# Substitutions in a nanobody against a nuclear transport factor 2 family protein

The target was a bacterial protein of the nuclear transport factor 2 family. Its site combined a helical face with neighboring strands and loops.

Target sequence: MTRAEQVGLAWEKAYMRGDYSSIEELLHPDYICFDHRMGMEVDFEAEKSLVKTVSQFLTLSTLKILYENDDVMVGLVFSKYKEVPPRFMASMITGHFKDGKLFRNEIVREVLDYDPAETRDWNWEDYE

Starting nanobody: EVQLVESGGGLVQAGGSLRLSCVASGITISTANMAWYRQPPGNERDWVATIYKDNIDYADSVKGRFTVSRDNAKNTLYLQMNSLEPEDTATYYCWDLWENIWGQGTLVTVSS

Predicted starting complex, target first:
């Protein structure tokens, strides 16, 4: 399991099970997230609160690692929100490492007007 | 056209209270994914609180002092601010995730 795959699984535990212990072990002490939809930095405590606010109302796909090396990772993940009709988002995430720890995330998020599962080899039911 | 308009800011003494309003048009508050942010003078915007459906969460610096609520009939989001401190001085903004829009802000000044 690569470091990028470990980061992806750690965030999945946080979102789906409220278990932040794995991601906390992977973060650099100076970790910060930059959210490009809002145009601002979000520290880890704020990020946890934002996740907590939505977690019971969304289904998250697996983070697909598109690229990784010792310094950086790039992933793509989709979310489905409990709405009638459902709402969908795509998130592209870059992670930057320092001293083997996740030092900075940058997130680009887009609201989708289509169901991303329709063109892929997975279904939302696979993620519950 | 989607719009968010904040109001209710002003000058208040430390220990005082204010209630901010964010009136929405073109979106429905009851299903919106919204947040309050603030920008202290000369600083970057800081997260204050989020609300989506029945879930509300707060930044540690305001927890216990600030309360988010909404009135679906008036399509309005509120921020009740109690026990105000000079460090709460900022322009306060509401933001909607779905449309990615900000209001123009309302200034809160807390004097010592």
């Amino acid at each position: 399991m690569t470091r990028a795959e470990q980061v992806g699984l750690a965030w999945e535990k946080a979102y789906m099970r409220g278990d932040y212990s794995s991601i906390e072990e992977l973060l650099h002490p100076d970790y910060i997230c930059f959210d490009h939809r809002m145009g601002m930095e979000v520290d880890f405590e704020a990020e946890k609160s934002l996740v907590k606010t939505v977690s019971q109302f969304l289904t998250l796909s697996t983070l697909k690692i598109l690229y990784e090396n010792d310094d950086v990772m790039v992933g793509l993940v989709f979310s489905k929100y409990k709405e009638v009709p459902p709402r969908f988002m795509a998130s592209m995430i870059t992670g930057h490492f320092k001293d083997g720890k996740l030092f900075r995330n940058e997130i680009v998020r887009e609201v989708l007007d289509y169901d991303p599962a329709e063109t892929r080899d997975w279904n939302w039911e696979d993620y519950e | 056209e989607v719009q968010l308009v904040e109001s209710g800011g002003g000058l208040v003494q430390a220990g005082g209270s204010l209630r901010l309003s964010c009136v929405a048009s073109g979106i429905t508050i009851s299903t919106a994914n919204m947040a309050w942010y603030r920008q202290p003078p000369g600083n970057e915007r800081d997260w204050v609180a989020t609300i989506y459906k029945d879930n509300i969460d707060y930044a540690d610096s305001v927890k216990g002092r600030f309360t988010v609520s909404r009135d679906n009939a008036k399509n309005t989001l509120y921020l009740q601010m109690n026990s105000l401190e000079p460090e709460d001085t900022a322009t306060y903004y509401c933001w909607d995730l779905w449309e990615n829009i900000w209001g123009q802000g309302t200034l809160v000044t807390v004097s010592s």

All structures and binding effects described here were computed predictions, not measurements. Numbering is sequential along each chain rather than by an antibody scheme, and residues belong to the nanobody unless assigned to the target.

## CDR2 and the target helix

The first mutant, p.Thr50Pro, replaced a threonine that touched target Leu50 and hydrogen-bonded to target Thr53. It scored below the starting design. Proline still met target Thr53 but lost the bond and the leucine contact, while Trp47 lost part of its helix packing, suggesting a disturbance that reached the neighbors.

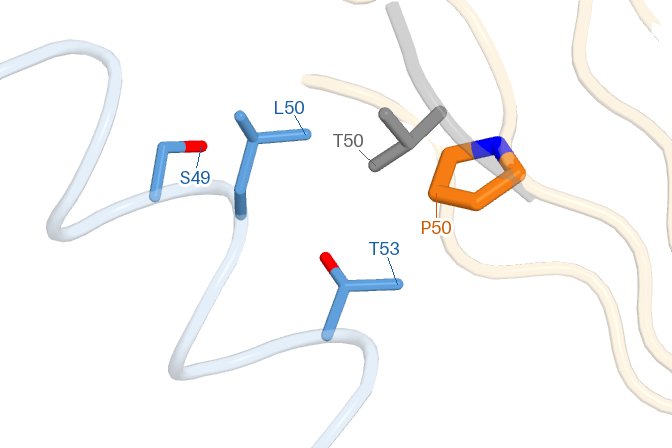
Substitution p.Thr50Pro near target Ser49, Leu50 and Thr53, with the old side chain gray, the new one orange and target residues blue. In every panel, a dashed line is a polar contact in that particular model; a bond that most other predictions lack is treated as absent in the text.

Tyr52 lay against target Val54, Phe57 and Tyr81 and hydrogen-bonded to target Glu83. The calculation strongly disfavored p.Tyr52Trp. No reliable complex emerged; the indole may have been too bulky, and it lacked the tyrosine hydroxyl.

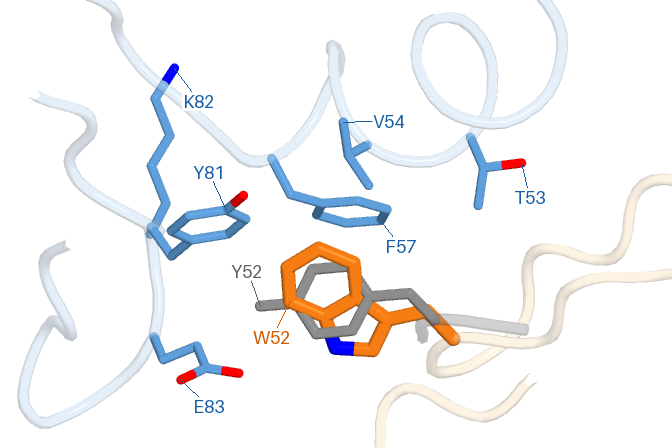
Substitution p.Tyr52Trp near target Val54, Phe57, Tyr81 and Glu83.

## The CDR loops around target Tyr81

In p.Leu97Phe, the original CDR3 leucine touched target Met89 and bonded through its backbone to target Arg37. The substitution was predicted to be helpful, and this mutant became the running best. Phe97 kept both contacts and reached target Tyr81, while Trp98 gained target Val111. The added packing probably outweighed the losses, which included a salt bridge from Lys53 to target Glu83.

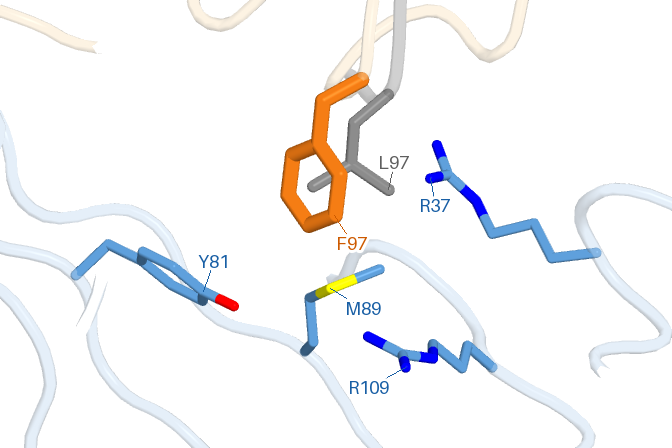
Substitution p.Leu97Phe near target Arg37, Tyr81 and Met89.

The combination p.Asn33Ser/p.Tyr52Lys/p.Lys53Arg/p.Phe97Thr altered both aromatic contacts, an asparagine grazing target Val54, and a lysine that met target Phe57 and the backbone of target Lys82. It scored far below the running best and could not be placed reliably. Losing two rings was a plausible cause, although no substitution was isolated.

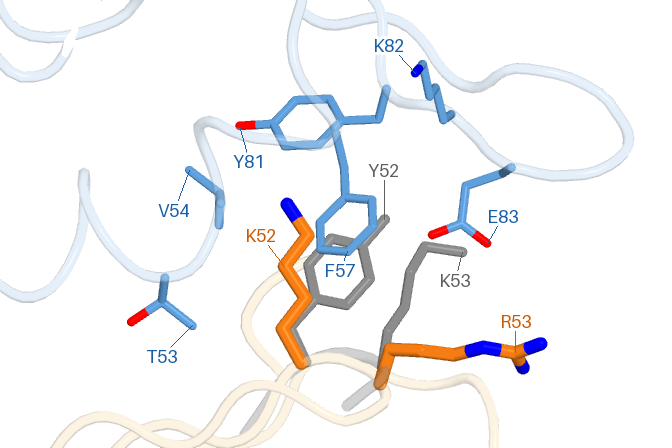
Substitutions p.Tyr52Lys/p.Lys53Arg laid onto the earlier pose, near target Phe57, Lys82 and Glu83.

Next, p.Asn33Thr/p.Lys53Arg/p.Phe97Val/p.Glu99Phe revisited three of those positions and replaced a glutamate that brushed target Arg37. The set was predicted to be very harmful. Its pose was uncertain, so reduced packing by the short Val97 remained only one possible explanation.

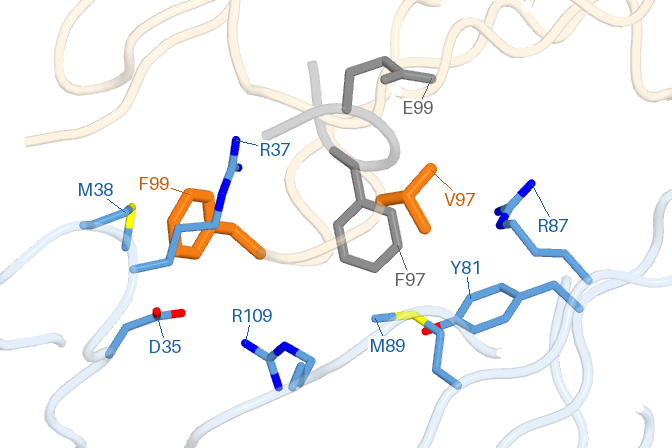
Substitutions p.Phe97Val/p.Glu99Phe near target Arg37, Tyr81 and Met89.

Trp98 rested against target Tyr81, Arg87 and Val111, with a backbone bond to target Arg37. Its substitution p.Trp98Tyr was disfavored. Tyrosine added a hydrogen bond to target Glu83 but no longer reached target Val111, suggesting that the broader ring was worth more than the new bond.

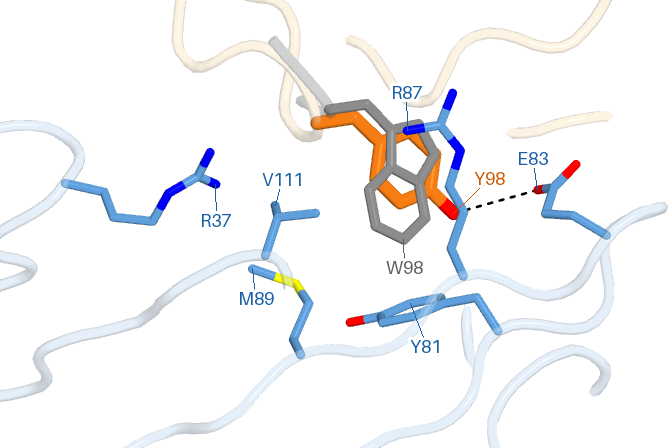
Substitution p.Trp98Tyr near target Tyr81, Glu83, Arg87 and Val111.

With p.Trp98Asp, the same tryptophan gave way to a small acid. This mutant scored far below the running best and yielded no dependable pose. Any attraction to the nearby target arginines apparently could not replace the indole's packing.

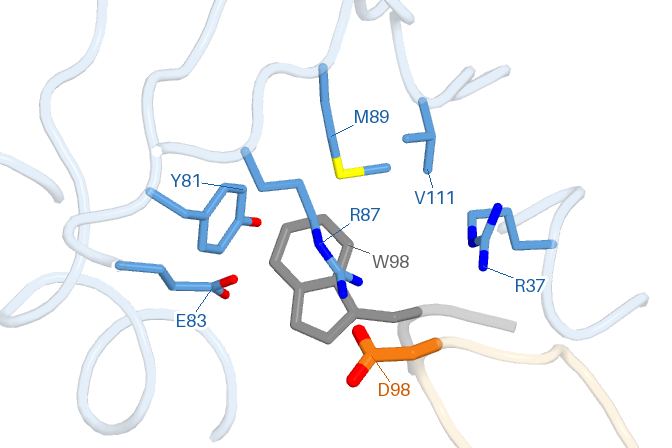
Substitution p.Trp98Asp near target Arg37, Tyr81 and Arg87.

## The CDR2 flank and accompanying CDR3 positions

Ile56 had no persistent target contact, and p.Ile56Thr was predicted to be harmless, scoring about level with the running best. Threonine only grazed target Thr53, consistent with a peripheral position. It was not carried forward.

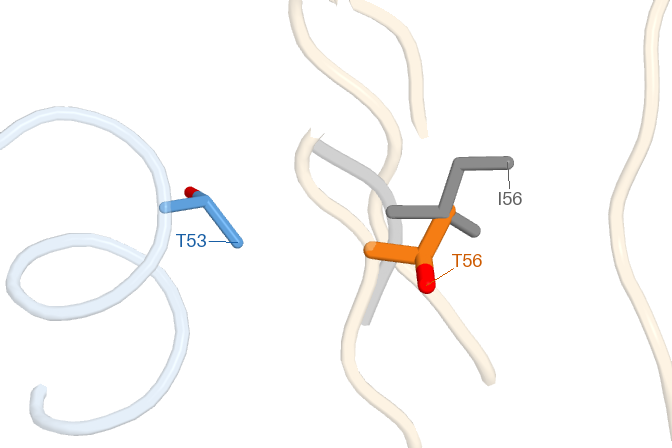
Substitution p.Ile56Thr beside target Thr53.

The mutant p.Lys53Pro/p.Asp57Asn/p.Trp95Leu/p.Glu99Gln changed residues that, respectively, touched target Phe57, formed a salt bridge with target Lys52, covered target Met38 and brushed target Arg37. It was strongly disfavored. Without a reliable complex, the effects of proline's rigidity, the lost charges and the smaller residue 95 could not be separated.

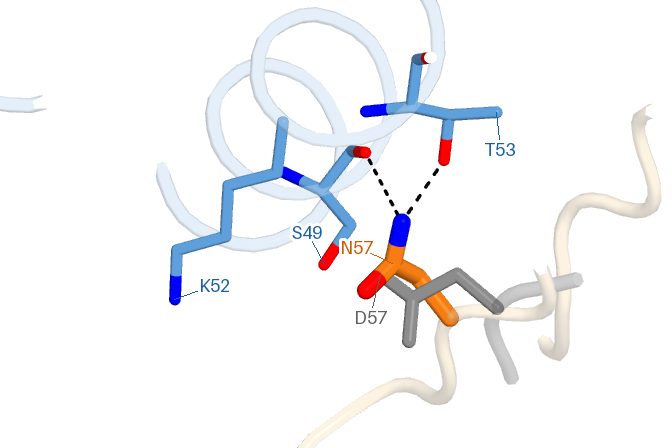
Substitution p.Asp57Asn near target Ser49, Lys52 and Thr53.

All of p.Thr50Val/p.Tyr52Met/p.Asn55Arg/p.Asp57Thr lay in CDR2, where Thr50 and Asn55 met target Thr53, Tyr52 bonded to target Glu83 and Asp57 paired with target Lys52. The mutant scored below the running best. Arg55 and Thr57 formed hydrogen bonds to target Gln56 and target Thr53, respectively. These perhaps failed to offset the lost links to both charged residues and reduced framework packing on target Met38.

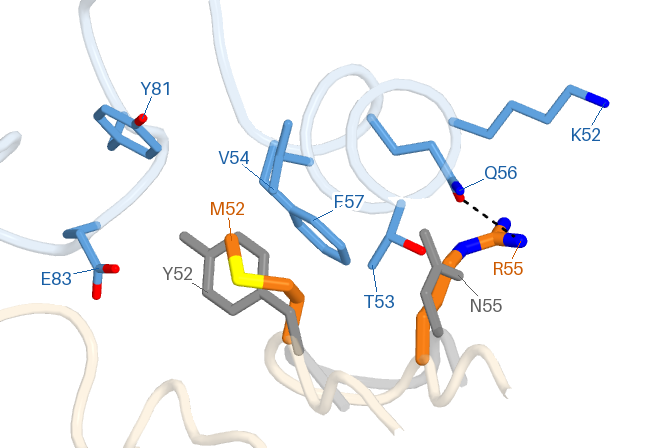
Substitutions p.Tyr52Met/p.Asn55Arg near target Val54, Gln56, Phe57 and Glu83.

## Side chains facing target Met89, Met38 and Phe57

The substitution p.Phe97Gly removed the ring lying against target Tyr81 and Met89, and was predicted to be harmful. The backbone bond to target Arg37 survived but the packing did not, implying that the side chain made its own contribution.

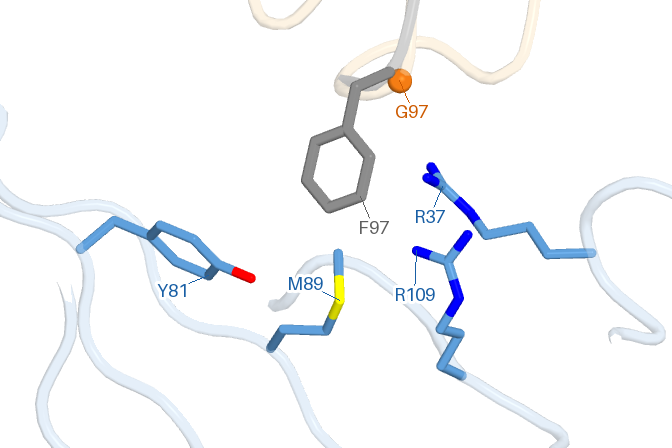
Substitution p.Phe97Gly near target Arg37, Tyr81 and Met89.

At the base of CDR3, p.Trp95Val replaced the tryptophan covering target Met38. The calculation strongly disfavored it. Valine scarcely reached the methionine, Arg45 lost target Met40, and Phe97 lost target Tyr81. The large indole therefore seemed to support neighboring contacts as well as its own.

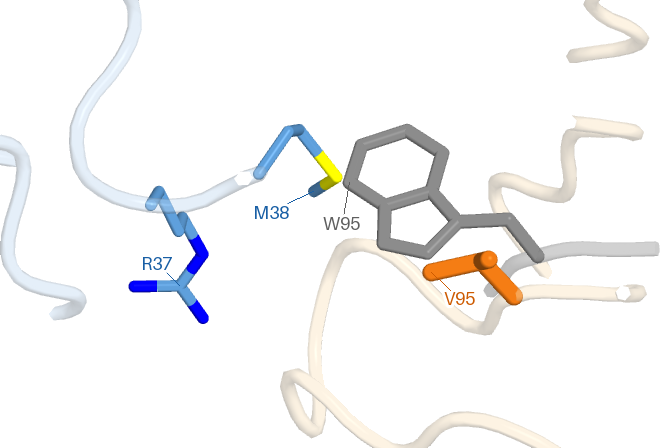
Substitution p.Trp95Val near target Arg37 and Met38.

In p.Tyr52Gly, the side chain spanning target Val54, Phe57 and Glu83 was removed. This scored below the running best. Glycine barely met target Thr53, and Lys53 and Asn55 lost their bonds to the target backbone. Together with the tryptophan result, this suggested a space suited to tyrosine, with costs for both larger and smaller residues.

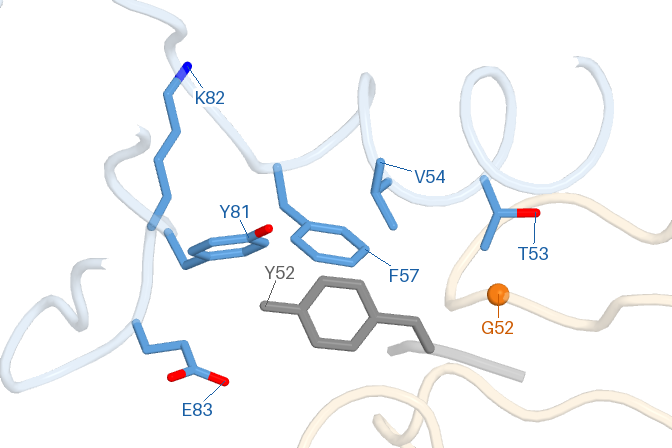
Substitution p.Tyr52Gly near target Thr53, Val54, Phe57 and Glu83.

## The helix edge and the target Arg37 loop

In p.Thr31Asn/p.Asn55Gln/p.Asp57Ala/p.Tyr58His, the original Thr31 and Tyr58 had no steady contacts, Asn55 met target Phe57 and the backbone of target Thr53, and Asp57 paired with target Lys52. The mutant was favored by the calculation and became the running best. Gln55 lay against target Thr53 and Phe57, and Ala57 against target Ser49, while Asn31 and His58 made no lasting contact. Simple packing may have suited this edge better than polar bonds that compete with water, but no single substitution could be credited.

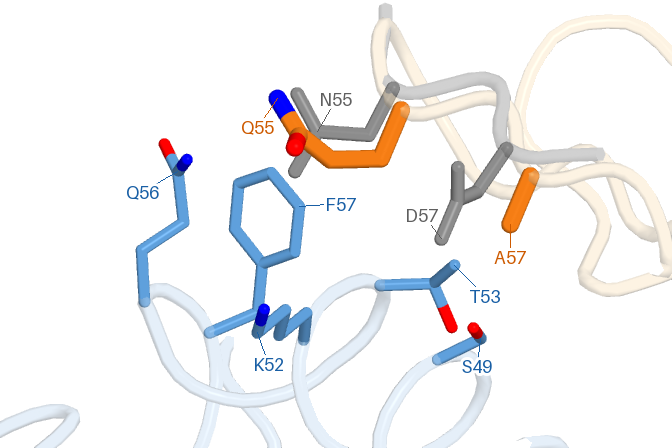
Substitutions p.Asn55Gln/p.Asp57Ala near target Ser49, Lys52, Thr53 and Phe57.

On that background came p.Thr50Asn/p.Asp54Asn/p.Phe97Leu/p.Asn100Leu. Thr50 had touched target Leu50, Asp54 had grazed target Phe57, Phe97 had met target Tyr81 and Met89, and Asn100 had bonded to the backbone of target Arg37. The set was predicted to be very harmful and gave no trustworthy pose. Leucine had already scored below phenylalanine at position 97, and losing the Asn100 amide may have added to the cost.

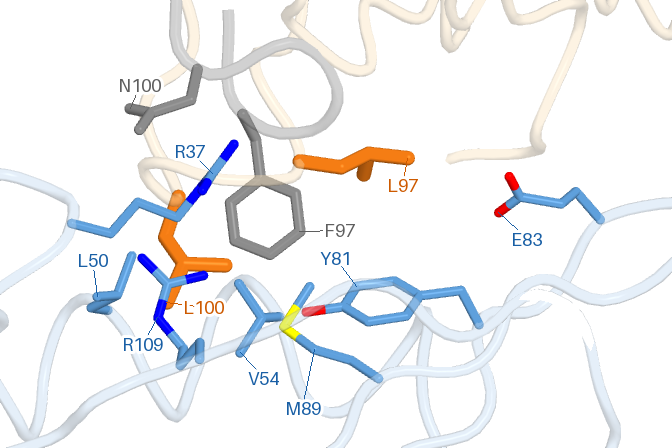
Substitutions p.Phe97Leu/p.Asn100Leu near target Arg37, Tyr81 and Met89.

The mutant p.Ile56Asn/p.Phe97Glu/p.Trp98His/p.Glu99Pro changed two marginal residues and both CDR3 rings lying on target Tyr81 and Met89. It fell far below the running best in score, with its placement unresolved. Polar residues probably suited this largely hydrophobic patch poorly, and proline may have reshaped the loop.

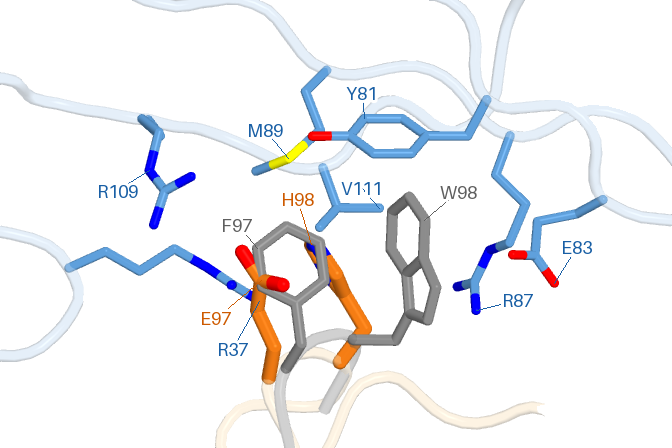
Substitutions p.Phe97Glu/p.Trp98His laid onto the earlier pose, near target Tyr81, Arg87, Met89 and Val111.

In p.Asn33Val/p.Lys53Val/p.Trp95Leu/p.Asn100Tyr, the old residues respectively grazed target Val54, met target Phe57 and Lys82, covered target Met38 and bonded to target Arg37. The calculation strongly disfavored the combination. The nanobody shifted: Tyr100 lay on target Met38, Met40 and Leu50, Leu95 only brushed target Leu50, and Tyr37 moved from the methionines to the helix. The new arrangement apparently did not compensate for the contacts it displaced.

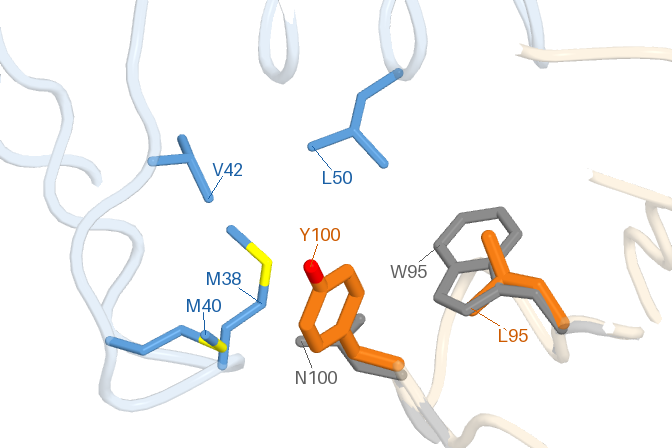
Substitutions p.Trp95Leu/p.Asn100Tyr near target Met38, Met40 and Leu50, with the old binder laid onto the new pose.

## The whole interface

The overall best design carried p.Thr31Asn/p.Asn55Gln/p.Asp57Ala/p.Tyr58His/p.Leu97Phe. It scored far above the starting nanobody, and its interface was predicted with confidence.

Final sequence: EVQLVESGGGLVQAGGSLRLSCVASGITISNANMAWYRQPPGNERDWVATIYKDQIAHADSVKGRFTVSRDNAKNTLYLQMNSLEPEDTATYYCWDFWENIWGQGTLVTVSS

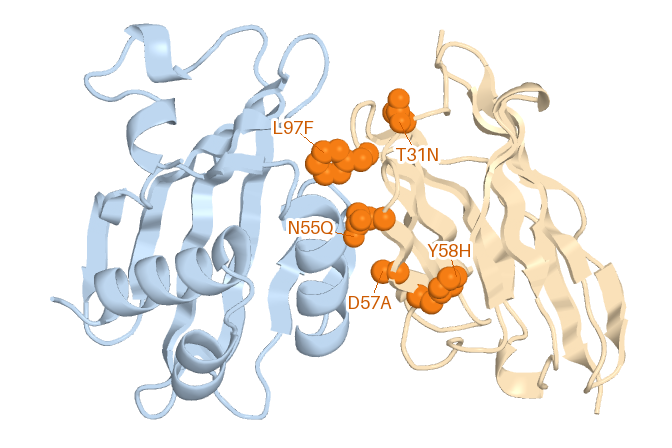
The final complex, with the target pale blue, the binder pale orange and side chains differing from the start as orange spheres.

The predictions favored a binder built on four aromatic side chains: Tyr52 against target Val54 and Phe57 with a bond to target Glu83, Trp95 over target Met38, and Phe97 and Trp98 on the patch around target Tyr81 and Met89. Hydrogen bonds from Asn100 and the CDR3 backbone to target Arg37 accompanied them. Framework Tyr37, Trp47 and Trp102 added packing but were never varied.

At the helix edge, neutral Gln55 and small Ala57 were favored as part of a group, and position 56 tolerated threonine. The calculations argued against proline at position 50, tryptophan at position 52, and smaller or charged replacements for the four aromatics, even where a new hydrogen bond appeared in return.